# Designing a minibinder against a Fibrobacter pyridoxamine 5'-phosphate oxidase family protein

A tryptophan, with its broad aromatic ring, is the landmark of this site on a pyridoxamine 5'-phosphate oxidase family protein from Fibrobacter sp. The surrounding surface is largely helical and mixes nonpolar and charged side chains. Every structure and binding outcome here is computed by a model, not measured.

Target sequence, possibly one domain of the protein: MTRHQVFALIEEMIDETSAAVLVTVDKEKLPHVRWVTPGCIGERQGAIFMVSGSQSAKVEQIRANPSAEMLFQTKTLDKILHVSGRINLLFNPSIRAETLECIGRNLHVFWKITPPESELVVLEFIISGAMLYVPQSGLRETVKFEAES

Starting binder, 65 residues: HKLDYEKYAGLVKEMFAKGYSFEQILNAVIAVGRYYILKDPSNADVFIRLLRLFRKMVPEKLAQQ

The two are predicted to dock like this:
């Protein structure tokens, strides 16, 4: 499985389910988990984009430790994708607007739970590896990504 | 219900003329979009169009900030 195939599969899973699970690790090396609304930006290939409140627990955890993992799945669970990587926090208002345009159709729940005064930050998840699991066949295919120049 | 996108574009241009920053105007656009989405989730397309129009109206120099 190639890097391009991993991103194509992620786009398919986002189109189908609109959500993913994000795991972060805090400064004490304890894991935390929540759902997020991910998106792909065509001009910014190689990353998965999300938004969060800048004062959220996940942002504090990412500041302390940028290592993260994401889980994507199909609706029927016929394919499950585990993705490892690191998250950059992007504060540029231009990327914030671009990200919101990209994922905005899927943000209804996000707006319901996010205070209107919250400052927003962009999470740029850079993938370093993936594992595809196909439960019906038992297939487990792991791919490590080389650093992109 | 229909948002008057010409009136919206005029207001955005007026805010730029008054010296508001890209980020200040973006925050206002987000607040409007949030209002429409919370009113009715099917208004997500309104929010996307507000953002798309805003991004098209932004002077290139300000968009790089």
């Amino acid at each position: 499985m190639t890097r391009h195939q991993v991103f194509a599969l992620i786009e398919e899973m986002i189109d189908e389910t609109s959500a993913a699970v994000l795991v972060t690790v805090d400064k004490e090396k304890l894991p935390h988990v929540r759902w997020v609304t991910p998106g792909c930006i065509g001009e910014r290939q190689g990353a998965i984009f999300m938004v969060s409140g800048s004062q959220s627990a996940k942002v504090e955890q990412i500041r302390a430790n940028p290592s993260a993992e994401m889980l994507f799945q199909t609706k029927t669970l016929d394919k499950i994708l585990h993705v490892s990587g690191r998250i950059n926090l992007l504060f540029n208002p231009s990327i914030r607007a671009e990200t919101l345009e990209c994922i905005g159709r899927n943000l209804h729940v996000f707006w319901k739970i996010t205070p209107p005064e919250s400052e927003l930050v962009v999470l740029e998840f850079i993938i370093s590896g993936a594992m595809l699991y196909v439960p019906q066949s038992g297939l487990r295919e792991t791919v490590k990504f080389e650093a992109e120049s | 219900h229909k948002l008057d996108y010409e009136k919206y574009a005029g207001l955005v241009k007026e805010m730029f003329a008054k010296g508001y920053s890209f980020e200040q105007i973006l925050n206002a656009v987000i607040a409007v979009g949030r209002y429409y989405i919370l009113k009715d989730p099917s208004n997500a397309d309104v929010f996307i169009r507000l953002l798309r129009l805003f991004r098209k109206m932004v002077p290139e120099k300000l968009a790089q900030q």

The binder meets the site with its second and third helices. Below, residues numbered up to 65 belong to the binder, and those from 91 upward, including the tryptophan W111, belong to the target. Each design is made from, and compared with, the baseline: the best design so far.

## 1. L38W+L51K

L38 in helix 2 rests against W111 and K112, and L51 in helix 3 against L100 and E101. What happens when the first becomes tryptophan and the second lysine?

Prediction: Computed binding goes down sharply, and the baseline stays. The model cannot place the binder with confidence, so there are no new contacts to read. Crowding at 38 or a charge beside nonpolar L100 could be responsible.

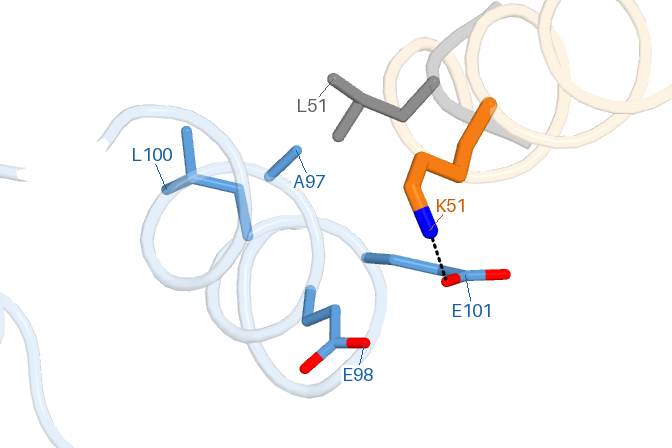
L51K near target A97, E98, L100 and E101, with the old side chain gray, the new one orange and target residues blue. The close-ups each come from a single predicted structure, whose polar contacts are dashed; some don't hold up in repeat predictions, and the text doesn't count them.

## 2. L26F

L26 in helix 2 touches P93, R96 and A97. How does an aromatic ring fare here?

Prediction: It comes out ahead and becomes the baseline. F26 keeps those neighbors and also reaches L100, while binder I30 shifts from L100 to L120. Extra nonpolar coverage may help, although F22 and E23 each give up some contact.

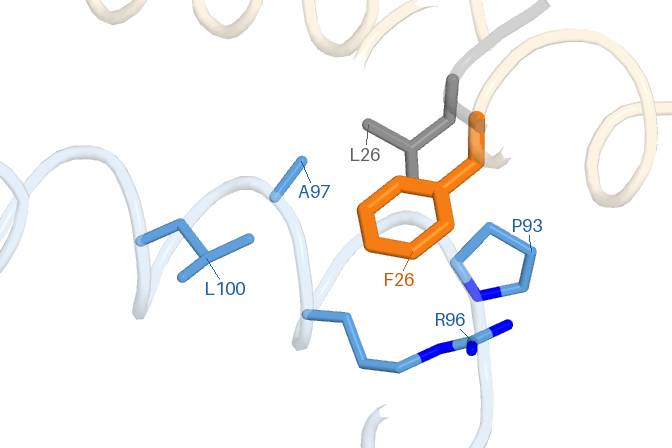
L26F with target P93, R96, A97 and L100.

## 3. E23D+P59K

E23 in helix 2 forms a salt bridge with R96 but also lies near the like-charged E119. P59 in helix 3 has no lasting target contact. What follows from a shorter acid at 23 and a lysine at 59?

Prediction: The pair is superior by the score, and both mutations are carried forward. D23 keeps the bridge, remains near E119 and now touches P93, while K59 stays off the target. A snugger acid or a more regular helix without proline could explain the gain, but neither mutation is tested alone.

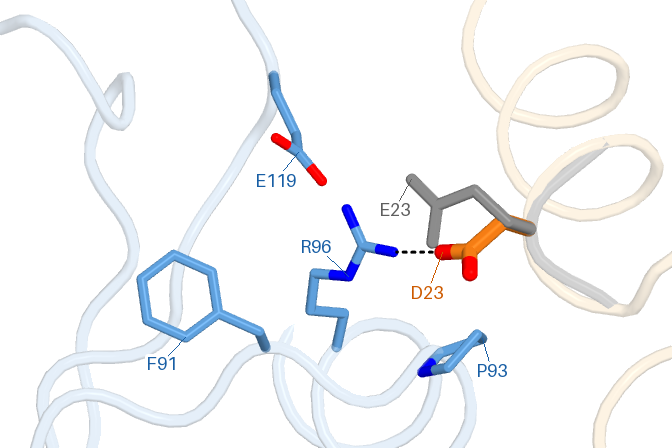
E23D with target F91, P93, R96 and E119.

## 4. L38V+I48W

L38 lies against W111 and K112, and I48 in helix 3 against E101 and R105. What if the first shrinks and the second grows?

Prediction: This design is expected to be a much weaker binder and is dropped. V38 keeps W111 but loses K112, and W48 trades E101 for L100 and G104 while still touching R105. The lost reach or the bulky ring may disturb the fit between the helices and the target.

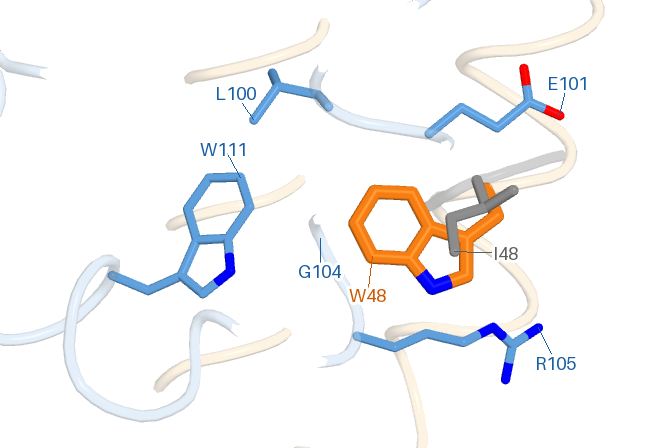
I48W with target L100, E101, G104, R105 and W111.

## 5. A44F

A44 in helix 3 only grazes G104 and R105. What does phenylalanine do in its place?

Prediction: The mutation is predicted to be damaging, so the baseline holds. F44 presses against both residues, but binder I30 loses W111 and I48 loses R105. The large ring probably makes its contacts at the expense of others.

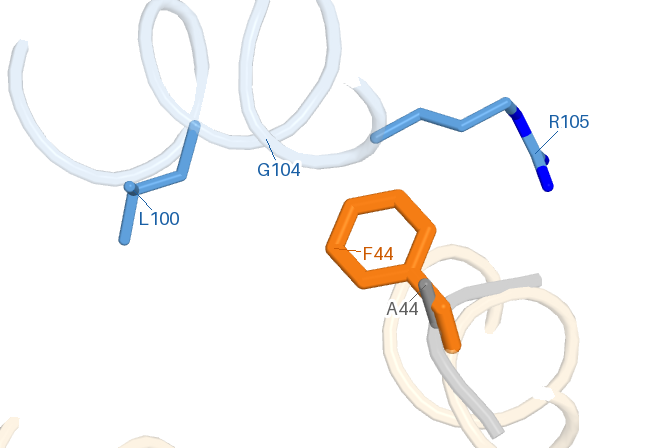
A44F with target L100, G104 and R105.

## 6. D45I

D45 in helix 3 forms a salt bridge with R105. How does a nonpolar replacement compare?

Prediction: Computed binding is about level, and D45 stays. I45 makes no lasting contact with the target, so the bridge seems to add little. Water often competes effectively with charge pairs at the edge of an interface.

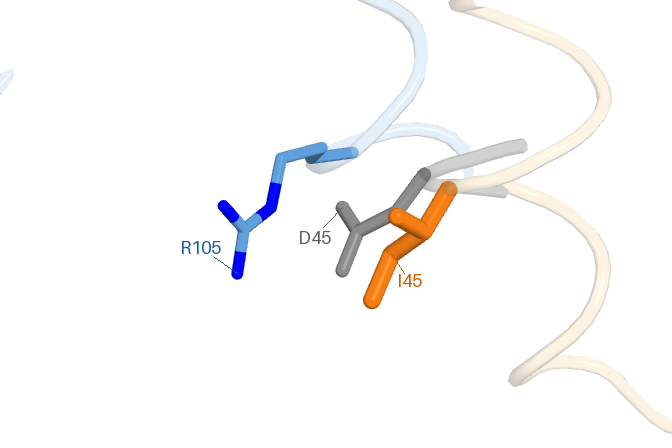
D45I with target R105.

## 7. A17E

A17 in helix 1 has no regular partner on the target. Does a negative charge here matter?

Prediction: The mutation is predicted to be tolerated, and the baseline is unchanged. E17 also stays clear of the target, which presumably accounts for the lack of effect.

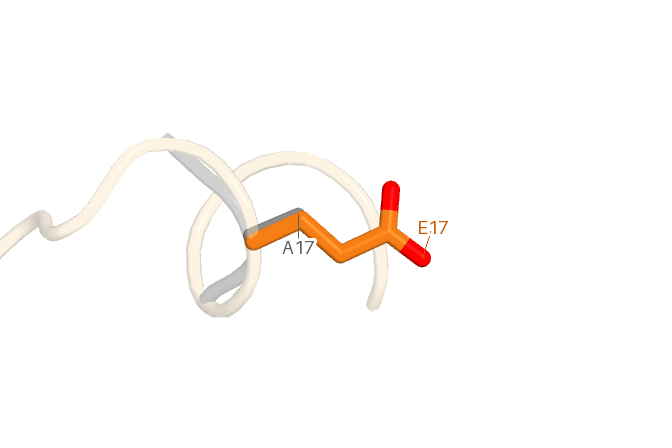
A17E, with no target residue close enough to be drawn.

## 8. F26L

F26 covers P93, R96, A97 and L100. What happens when leucine returns, now alongside D23 and K59?

Prediction: The reversal is predicted to be advantageous and becomes the baseline. L26 lets go of L100, but binder I30 picks it up, N27 forms a hydrogen bond to R96, and L51 touches E101. Because the opposite swap comes out ahead in design 2, the preference may depend on the rest of the binder, and neither residue can be called better in general.

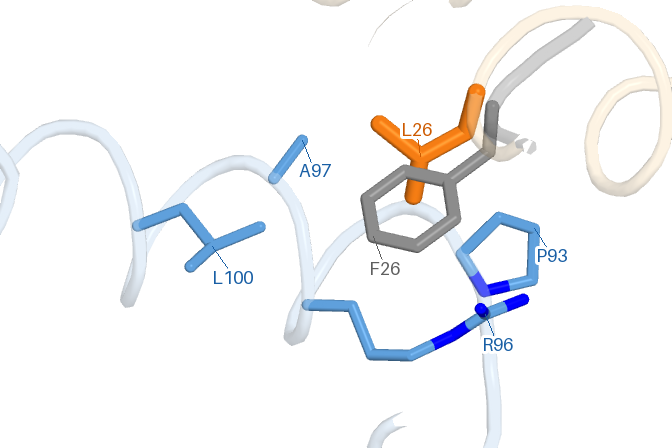
F26L with target P93, R96, A97 and L100.

## 9. I37T

I37 in helix 2 sits against H108 and W111. How does the smaller, polar threonine fare?

Prediction: The two designs are about even by the score, and I37 is kept. T37 still touches W111, and its backbone makes a hydrogen bond to H108. That bond may offset the lost nonpolar contact.

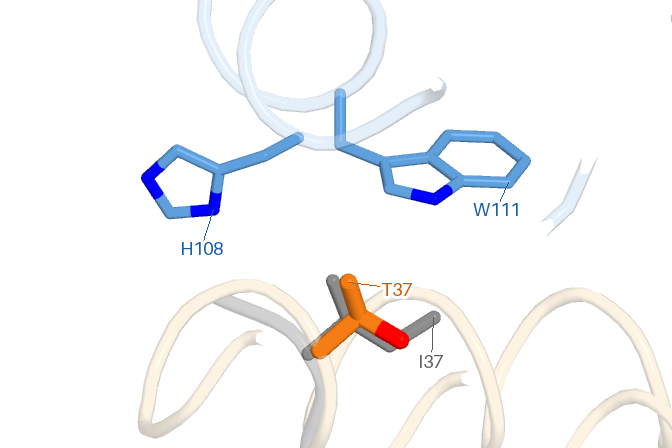
I37T with target H108 and W111.

## 10. L51E

L51 nestles among A97, L100 and E101. What is the effect of an acid here?

Prediction: It comes out far behind and is discarded. The binder takes a different pose, in which E51 forms a salt bridge with R96 and touches L100 and L120. The original spot, partly nonpolar and next to acidic E101, probably cannot accommodate the charge. Design 1 also fits a dislike of charge at 51, though its second mutation clouds the comparison.

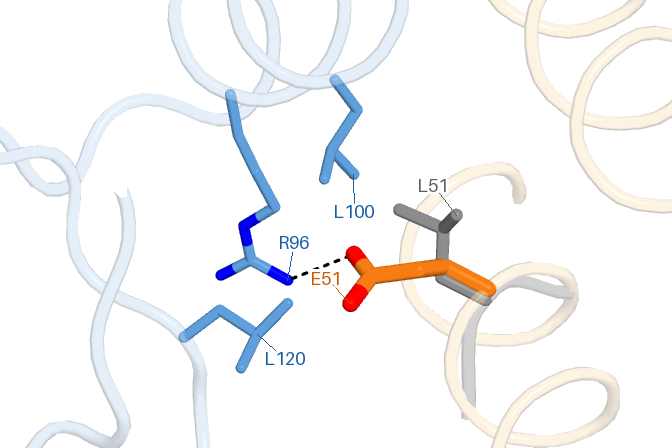
L51E with target R96, L100 and L120, the old binder laid onto the new pose.

## 11. D45E

D45 pairs with R105. Does a longer acid change anything?

Prediction: Computed binding hardly moves, so the baseline stands. E45 keeps the salt bridge and leans on R105, while binder A44 loses its contact with that arginine. As in design 6, this position seems to count for little.

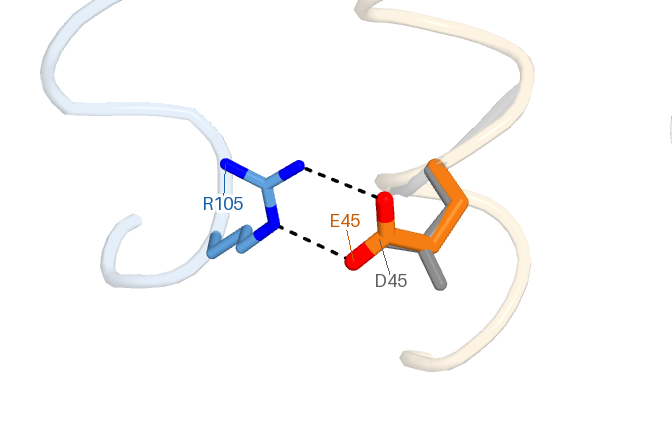
D45E with target R105.

## 12. D45G

What if D45, the partner of R105, loses its side chain altogether?

Prediction: This design is expected to bind about as well as the baseline, which is retained. G45 only brushes R105. With isoleucine, glutamate and glycine all comparable to aspartate, the bridge looks dispensable.

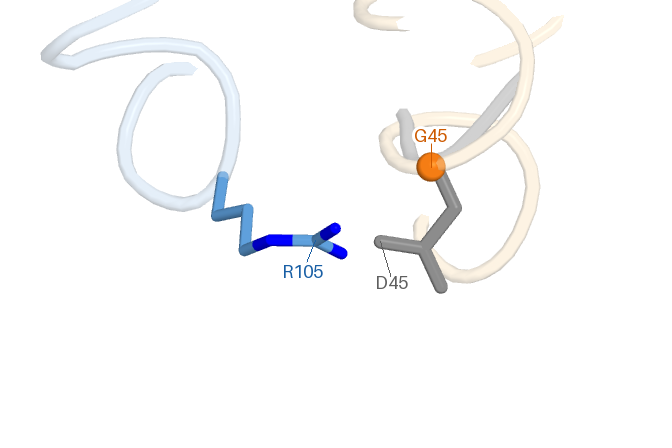
D45G with target R105.

## 13. A44I+D45E

A44 touches R105, and D45 forms a salt bridge with it. What happens when both side chains grow?

Prediction: The pair comes out level and is not adopted. I44 contacts G104 and R105, and E45 keeps the bridge, but binder I48 loses E101 and G104. As with phenylalanine in design 5, bulk at 44 seems to compete with I48, though here without a net cost.

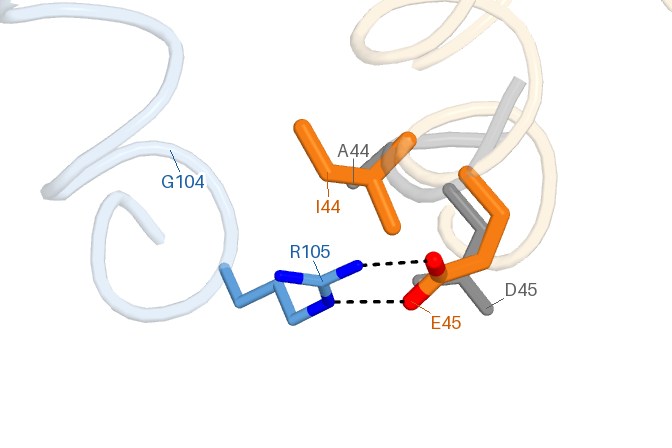
A44I+D45E with target G104 and R105.

## 14. L26V

L26 contacts P93, R96 and A97. How does the shorter valine compare?

Prediction: Valine is predicted to be tolerated, and leucine remains in the baseline. V26 touches the same residues. Binder I30 gains R96 and F47 gains L100, while D23 loses P93. Small adjustments like these may let the position accept nonpolar side chains of several sizes.

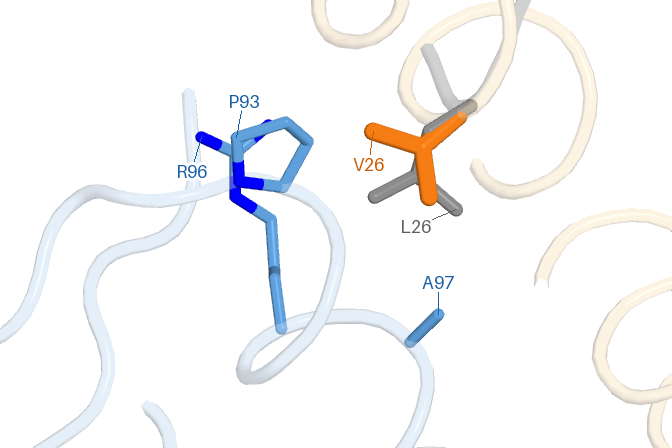
L26V with target P93, R96 and A97.

## 15. R55H

R55 in helix 3 lies along A97 and E98 and forms salt bridges with E98 and E101. What does histidine do here?

Prediction: The design is inferior by the score and is set aside. H55 touches only E98, and the bridges are gone. Being shorter and mostly uncharged, histidine probably cannot serve this acidic patch as arginine does.

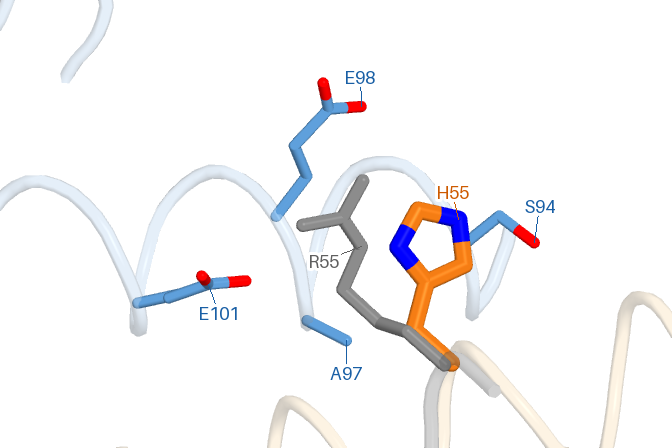
R55H with target S94, A97, E98 and E101.

## 16. F22L

F22 in helix 2 rests on P93. What changes with leucine?

Prediction: Computed binding stays about the same, as does the baseline. L22 also rests on P93, suggesting that this contact does not need an aromatic ring.

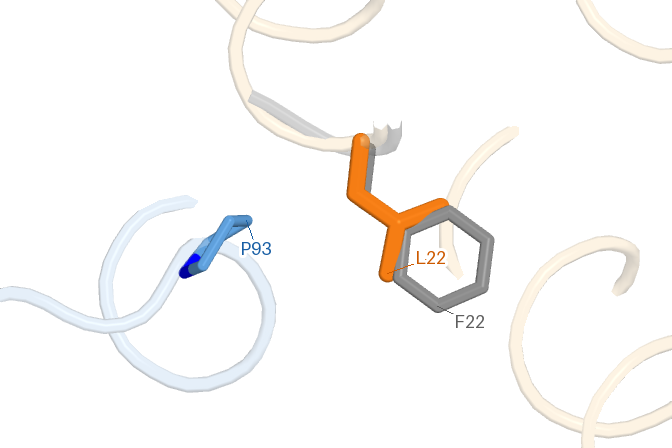
F22L with target P93.

## 17. F54W

F54 in helix 3 touches P93 and A97. How does a larger ring fare?

Prediction: It comes out neither ahead nor behind, and F54 is kept. W54 adds S94, but binder F22 and D23 both lose P93, so the changes may cancel.

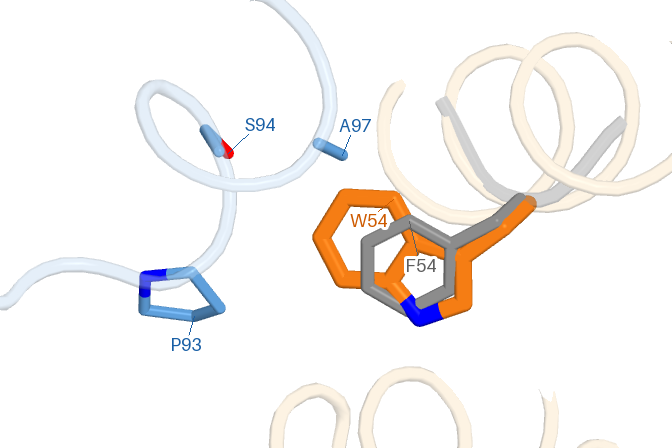
F54W with target P93, S94 and A97.

## The final design

Design 8 is the best overall. It has a confidently modelled interface and is expected to be a much stronger binder than the start. It differs from the start only by E23D+P59K, since position 26 returns to leucine.

Final sequence: HKLDYEKYAGLVKEMFAKGYSFDQILNAVIAVGRYYILKDPSNADVFIRLLRLFRKMVKEKLAQQ

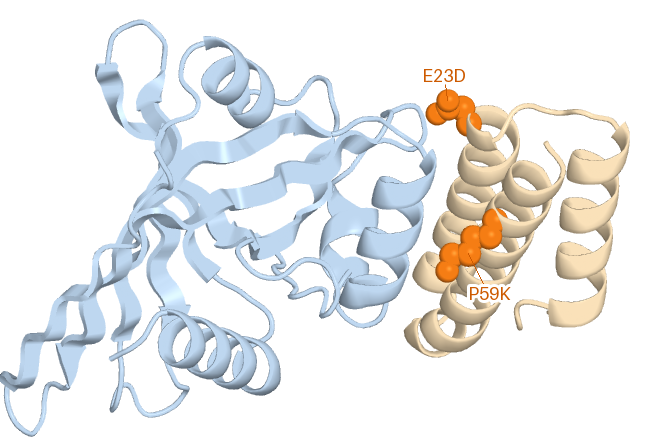
The final complex, with the target pale blue, the binder pale orange and the side chains that differ from the start as orange spheres.

## What this target wants

The predictions favor a nonpolar strip along helices 2 and 3 that covers target P93, A97, L100 and W111. Leucine at binder position 51 has the clearest support. L38 and I48 also look worth keeping, although they are changed only in double mutants. I30, F47 and R34 all meet W111, with R34 hydrogen bonding to the backbone of W111 and T114, but none is tested by mutation.

Among charges, the predictions favor arginine at 55, facing E98 and E101, where R52 adds an untested bridge to E101. They also favor aspartate at 23, facing R96, together with lysine at 59.

There is latitude elsewhere. Positions 22, 26 and 54 accept the nonpolar alternatives tried, 37 accepts threonine, 17 accepts glutamate, and 45 does not need its salt bridge.

The changes to avoid, by these predictions, are a charge at 51 (glutamate above all), phenylalanine at 44, histidine at 55, and the pairs L38W+L51K and L38V+I48W. A larger side chain that gains contacts can cost its neighbors theirs, so judge each mutation across the whole interface.